# Side-chain edits to a minibinder against glutaredoxin

The target is a glutaredoxin from Pseudomonadota, one of a family of small thiol-disulfide exchange proteins. The site comprises an exposed loop, the helix that follows it and several neighbouring side chains.

Target sequence: MKSVEIYTSPLCGFCHAAKRLLKQKGVEFSEVNVLTNPGRKQEMIQRANGGYTVPQIFIGETHVGGCDELYALEQAGKLDPLLAA

Starting design, a helical minibinder of 92 residues: GEEEEQAREADRHVSAMVREMSPEELALAIREVLRENGVDLPADMSPEELIRALEDWIDRNLGGGPRLARSLRRQAAFMRHFIRSFRRKLAQ

Folding the sequences together gives this model.
């Protein structure tokens, strides 16, 4: 299984929805709360090629994007293969 | 159903977050979400004023009712529950 990292902030319903999907898959993931870890927001922006909004989701080396992109992968049947590769 | 269970889980998440975060951190979270949406607020606003600003923003921008996309309705509901919880915390 690939490593999964998600950048979040507290007032983010999209972040909660993304985490719910990952939990339903039984996937362990690292959560980086960018409000309580202010230095980690710069890291997120760099890894997301300028994307400054949460959530930002990384599976292995792949930048998935945010909540909509994660759900689109699931709806297309592509999320499980990505997690397993 | 499943949508109702998801809403209850989100409500529990919000309640726990508000319980554990300081009023100062909660105020910063309001400022951050509004700034990400193009709203810069004066630095000297009280927590109650920040809550009202967020509530007004939600009403103006996420108040489309049944025509609003499901994901935006969930985000609006998430933020409205946050507002209720933060108000309760301030009343203590």
């Amino acid at each position: 299984m690939k490593s999964v990292e998600i950048y979040t902030s507290p007032l983010c319903g999209f972040c909660h929805a993304a985490k719910r999907l990952l939990k339903q898959k039984g996937v362990e993931f690292s959560e980086v709360n960018v409000l309580t870890n202010p230095g980690r927001k710069q890291e997120m922006i760099q890894r997301a090629n300028g994307g400054y909004t949460v959530p930002q989701i990384f599976i292995g080396e792949t930048h998935v994007g945010g909540c909509d992109e994660l759900y689109a992968l699931e709806q297309a049947g592509k999320l499980d293969p990505l997690l397993a590769a | 159903g499943e949508e109702e269970e998801q809403a209850r889980e989100a409500d529990r998440h919000v309640s726990a977050m508000v319980r554990e975060m300081s009023p100062e951190e909660l105020a910063l979270a309001i400022r951050e979400v509004l700034r990400e949406n193009g709203v810069d607020l004066p630095a000297d606003m009280s927590p109650e004023e920040l809550i009202r600003a967020l509530e007004d923003w939600i009403d103006r921008n996420l108040g489309g009712g049944p025509r609003l996309a499901r994901s935006l309705r969930r985000q609006a509901a998430f933020m409205r529950h946050f507002i209720r919880s933060f108000r309760r915390k301030l009343a203590q």

Every complex described here is a computed model, and every binding outcome is a prediction drawn from those models rather than a measurement.

At the start, binder helix 1 lies against target P10, H16 and R20, helix 2 meets P10, L11 and K41, and helix 4 covers L11, C12, G13 and H16. Each round edits the best design so far, called the working design, and is compared with it.

## Round 1: L28P

Binder L28, in helix 2, only grazes target L35. Replacing it with proline is predicted to destabilize the complex, and the edit is dropped. The variant cannot be placed reliably on the target. Proline lacks the backbone NH needed for helical hydrogen bonding, so it may distort helix 2.

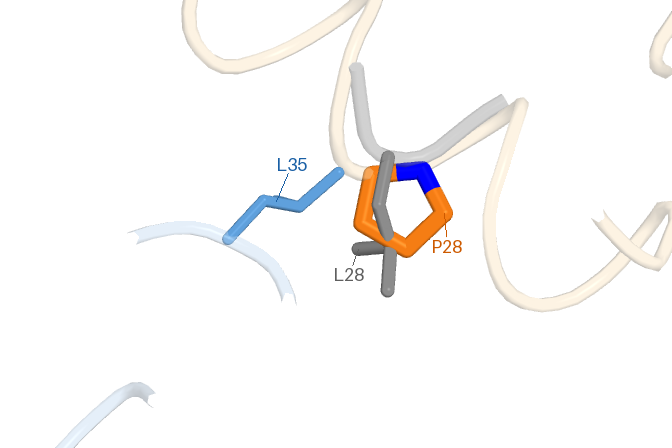
L28P overlaid on the working design's pose near target L35, with the old side chain gray, the new one orange and target residues blue. Only one of the repeated predictions is pictured each time, with dashes for its possible hydrogen bonds; some don't hold up in repeat predictions, and the text doesn't count them.

## Round 2: H13E and M17S

Two helix 1 residues change together: H13, which rests against target H16, and M17, which touches target P10. Predicted affinity is about the same, and neither edit is kept. Binder E13 hydrogen-bonds to H16 and forms a salt bridge with target K19, but lies near the like charge of target E31. S17 has no lasting contact. Binder A10 gains packing against H16, while A29 loses target L11. These gains and losses may cancel.

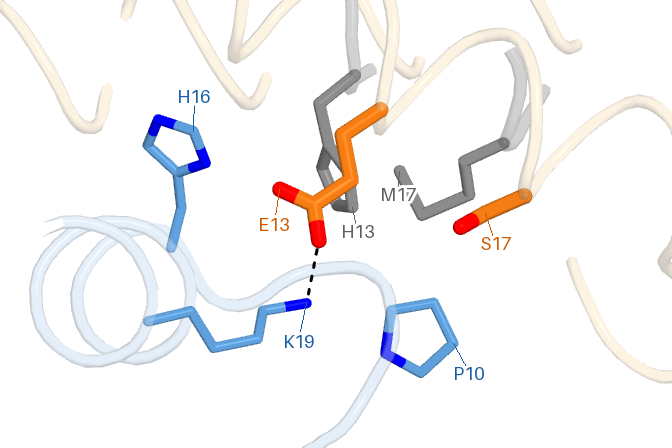
H13E and M17S with target P10, H16 and K19.

## Round 3: A10N

A10, in binder helix 1, makes marginal contact with target H16. The asparagine variant is inferior by the score, so alanine stays. No dependable binding geometry emerges. Asparagine is larger, more polar and less favourable in a helix, any of which could matter here.

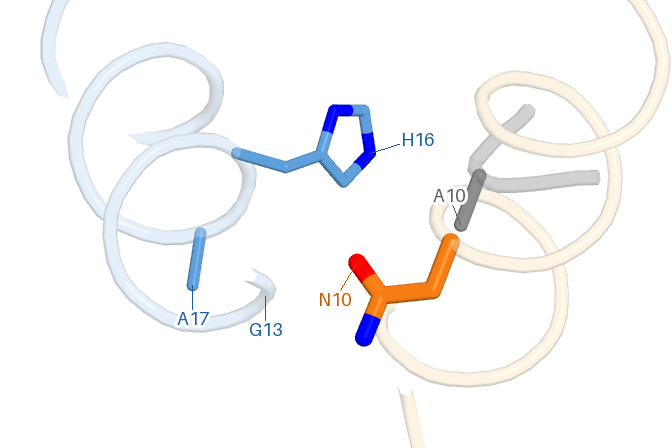
A10N with target G13, H16 and A17.

## Round 4: F82W

Tryptophan replaces binder F82, a helix 4 residue packed against target L11. Predicted affinity is lower, and F82 is retained. The variant's placement is uncertain, but the larger indole ring may not fit the space beside L11.

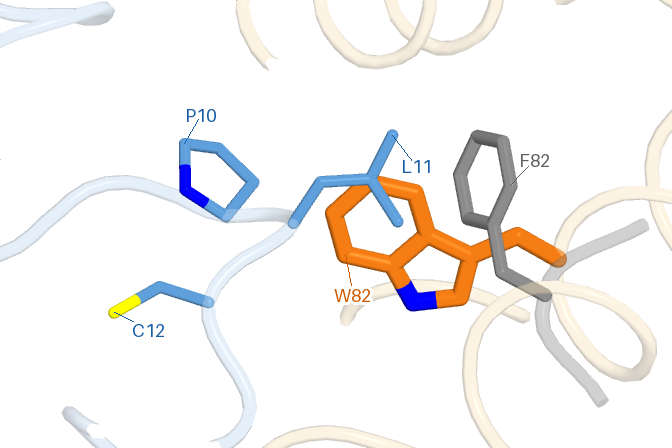
F82W overlaid on the working design's pose, with target P10, L11 and C12.

## Round 5: A29L

Binder A29, in helix 2, sits against target P10 and L11. Leucine here is predicted to destabilize the complex and is not adopted. Modelling yields no trustworthy arrangement of the two chains. Although leucine suits a nonpolar surface chemically, there may be room for little more than a methyl group.

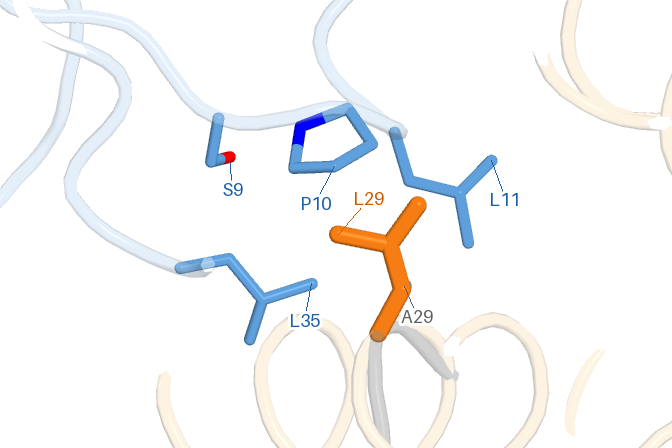
A29L overlaid on the working design's pose, with target S9, P10, L11 and L35.

## Round 6: R74H

R74, in binder helix 4, has no persistent contact with the target. With histidine in its place, predicted affinity is higher, and the variant becomes the working design. H74 lightly brushes target G13 and R20. Elsewhere, binder E9 gains a hydrogen bond to target H16, and A29 loses its packing against target L11. Removing a long, positive side chain near R20 may ease repulsion and let the neighbouring residues settle.

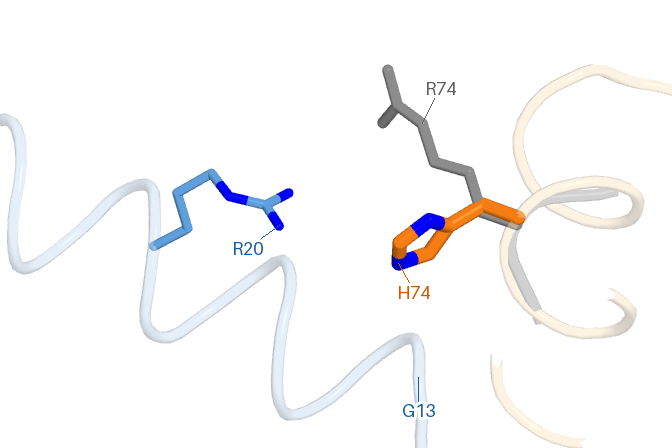
R74H with target G13 and R20.

## Round 7: L28R

Binder L28, which now packs against target L35, is changed to arginine. The result is far inferior by the score and is discarded. Its contacts cannot be assigned with confidence. Arginine and proline both remove a helix-friendly, nonpolar partner for L35, which may be their shared cost.

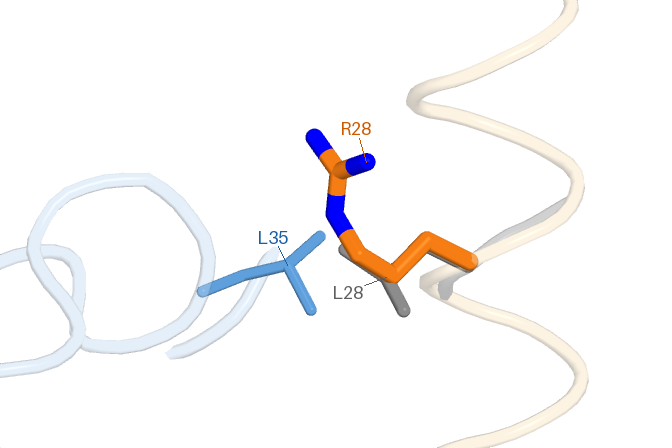
L28R overlaid on the working design's pose, with target L35.

## Round 8: E9M

E9, in binder helix 1, hydrogen-bonds to target H16 and forms a salt bridge with target R20. Methionine at this position is predicted to destabilize the complex severely, so the working design is unchanged. The model does not settle on a binding mode. Methionine has no carboxylate to serve either polar partner, which probably explains the loss.

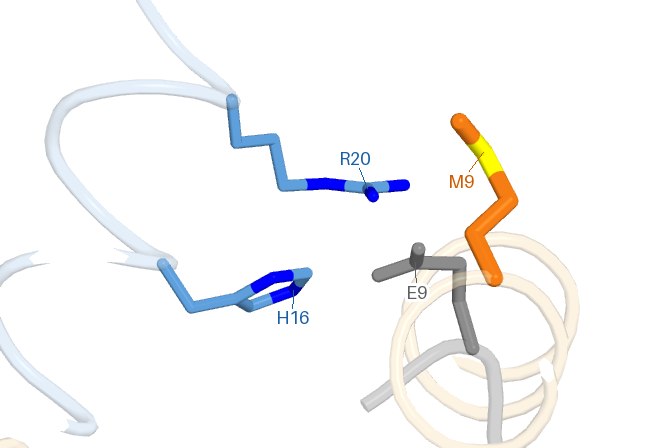
E9M with target H16 and R20.

## Round 9: E9D

The same glutamate, paired with target H16 and R20, is shortened by one methylene to aspartate. This edit is predicted to stabilize the complex and is carried forward. D9 keeps the hydrogen bond and salt bridge and also packs against H16. Binder E2 gains a salt bridge with R20 and a hydrogen bond to target Q24, while binder S71 meets target F14. Together with E9M, this suggests that the negative charge matters and that a shorter reach seats helix 1 more closely.

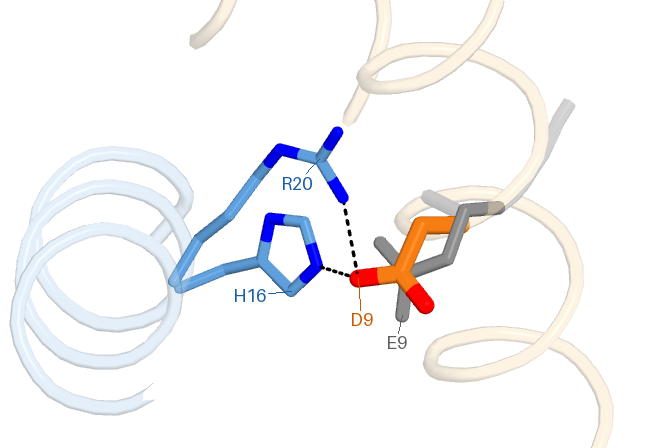
E9D with target H16 and R20.

## Round 10: M79L

Binder M79, in helix 4, lies against target L11. The leucine variant is superior by the score and becomes the working design. L79 keeps that contact, binder M17 and A29 now also reach L11, and binder L72 packs against target F14. The branched, less flexible side chain may organize tighter nonpolar packing around the target loop.

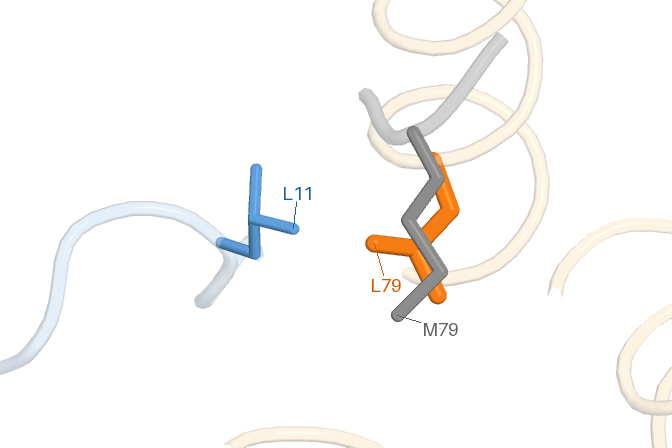
M79L with target L11.

## Round 11: I30M

I30, in binder helix 2, is barely within reach of target L11. When it becomes methionine, predicted affinity is much lower, and isoleucine stays. M30 does pack against L11, so the contacts do not explain the result. One possibility is that isoleucine supports the binder's own core better.

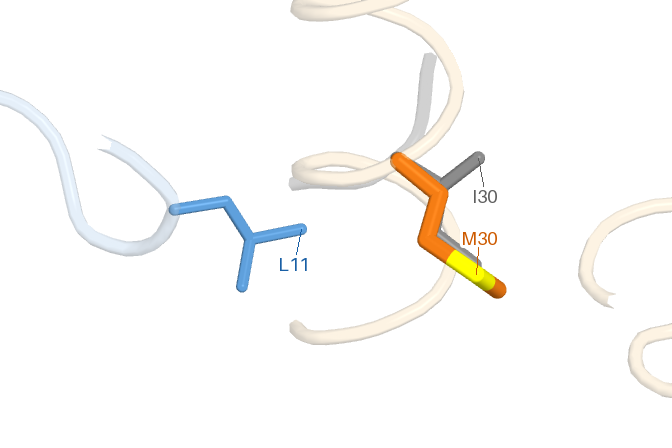
I30M with target L11.

## Round 12: F82I

Isoleucine takes the place of binder F82, whose ring still contacts target L11. The edit is predicted to destabilize the complex greatly and is set aside. No reliable docked structure is obtained. Since both a larger and a smaller hydrophobic residue fare worse, the size and shape of the phenyl ring appear to matter.

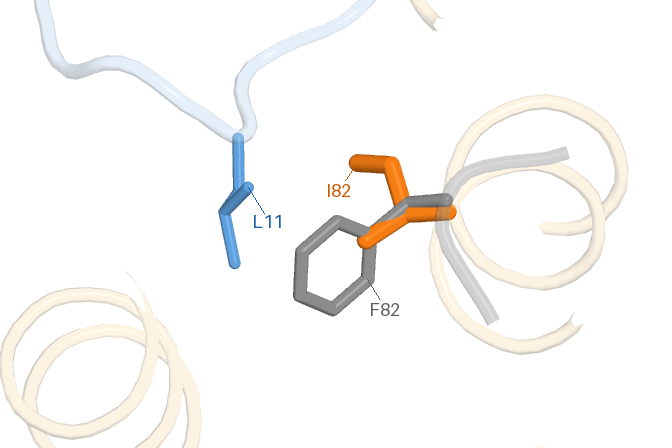
F82I with target L11.

## Round 13: F78L

Binder F78, in helix 4, spans target L11, C12, G13 and H16. A leucine here is far inferior by the score and is not kept. The variant's position on the target is unresolved. Leucine probably cannot reproduce the broad, flat cover that a ring gives the backbone around G13.

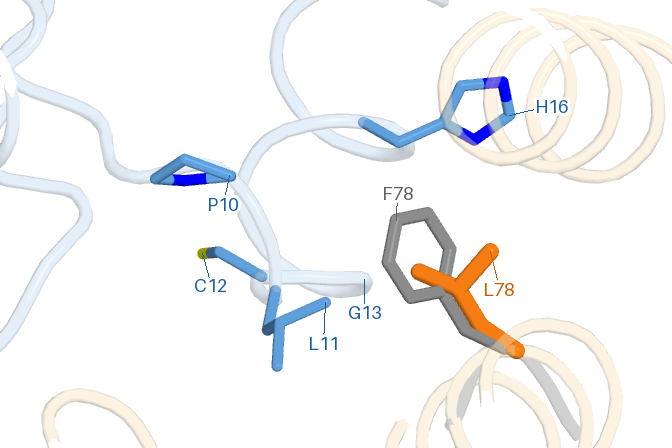
F78L overlaid on the working design's pose, with target P10, L11, C12, G13 and H16.

## Round 14: A29K

Binder A29, currently against target L11, becomes lysine. Predicted affinity is much lower, so alanine remains. The modelled complex is too uncertain to show new contacts. As with leucine, crowding is a plausible cause, and lysine also brings a charge to a nonpolar patch.

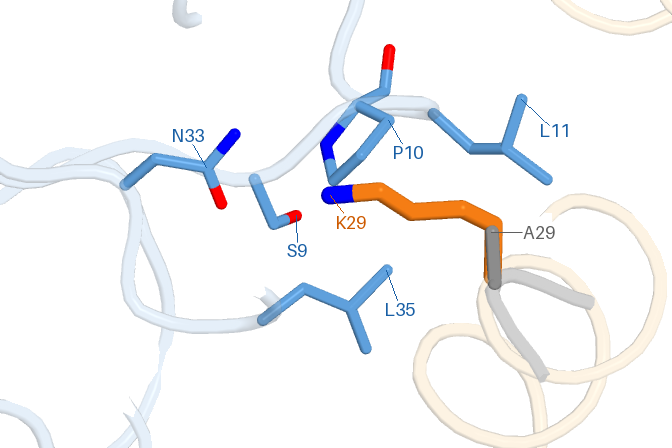
A29K overlaid on the working design's pose, with target S9, P10, L11, N33 and L35.

## Round 15: F78Y and S85H

Two edits fall in binder helix 4: tyrosine replaces F78, which covers target L11, C12, G13 and H16, and histidine replaces S85, which has no regular target partner. The pair is predicted to stabilize the complex, and both enter the working design.

Y78 preserves the ring's packing and adds a hydrogen bond to the backbone of target P10, while H85 makes no lasting contact. Binder A10 loses its packing against H16, and M17 against L11. The tyrosine hydroxyl is a plausible source of the gain, but neither edit is tested alone, so neither can be given the credit.

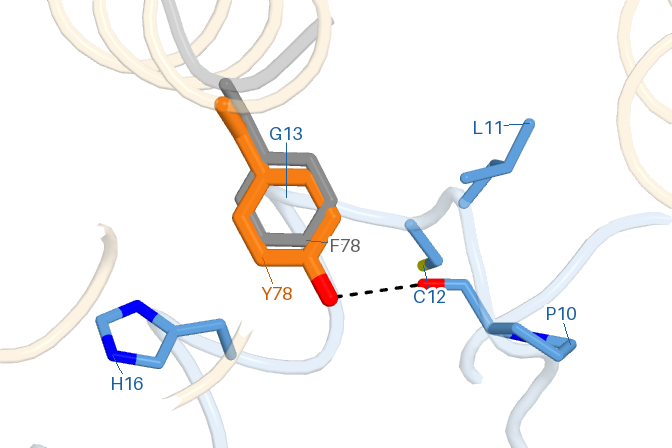
F78Y with target P10, L11, C12, G13 and H16.

## Round 16: E2N

E2, near the beginning of binder helix 1, forms a salt bridge with target R20 and a hydrogen bond to target Q24. Asparagine gives lower predicted affinity, and glutamate is retained. N2 holds neither partner, and binder S71 loses a hydrogen bond to target D68. The shorter, neutral side chain probably lacks the reach and charge needed at this edge.

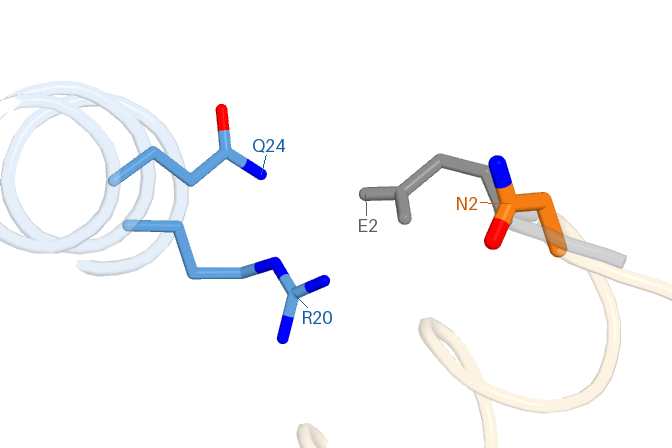
E2N with target R20 and Q24.

## The resulting design

The best design overall is the one from round 15, carrying E9D, R74H, F78Y, M79L and S85H. Its predicted affinity is much higher than that of the start, and its interface is modelled with confidence.

Final sequence: GEEEEQARDADRHVSAMVREMSPEELALAIREVLRENGVDLPADMSPEELIRALEDWIDRNLGGGPRLARSLRHQAAYLRHFIRHFRRKLAQ

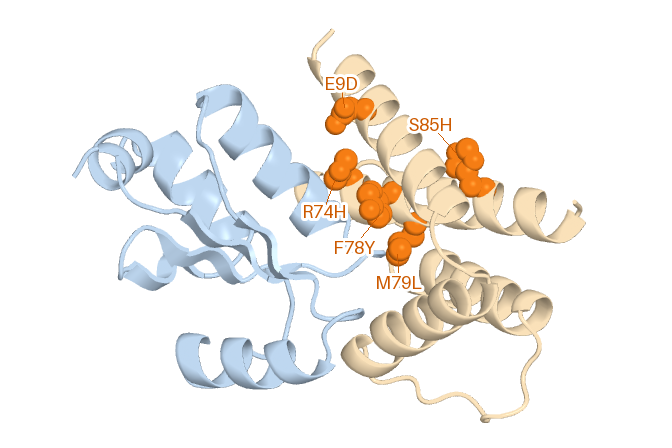
The whole final complex, with the target pale blue, the binder pale orange and the side chains that differ from the start as orange spheres.

## What this target wants from a binder

The predictions favor a closely fitted nonpolar surround for target L11, supplied by binder A29, V33, Y78, L79 and F82, with M17 and M21 against target P10. Among the residues tried, they prefer a small alanine at 29, leucine at 79 and phenylalanine at 82. Position 78 calls for an aromatic ring, and tyrosine can also bond to the P10 backbone. Nearby, binder L28 provides a nonpolar partner for target L35.

Along the target helix, the predictions favor acidic residues facing R20: a short aspartate at binder position 9, which also engages target H16, and glutamate at 2, which also reaches target Q24. Histidine is preferred to arginine at 74, and in the final model it hydrogen-bonds to H16 and the backbone of target G13. Binder Q75 bonds to the L11 and G13 backbone, S71 and L72 cover target F14, and E36 pairs with target K41, although no edit tests these positions.

The changes to avoid, on these predictions, are neutralizing binder position 2 or 9, enlarging 29, removing the ring at 78, resizing 82, and placing proline or arginine at 28 or asparagine at 10. Methionine at 30 is also disfavored, even though it adds packing against the target.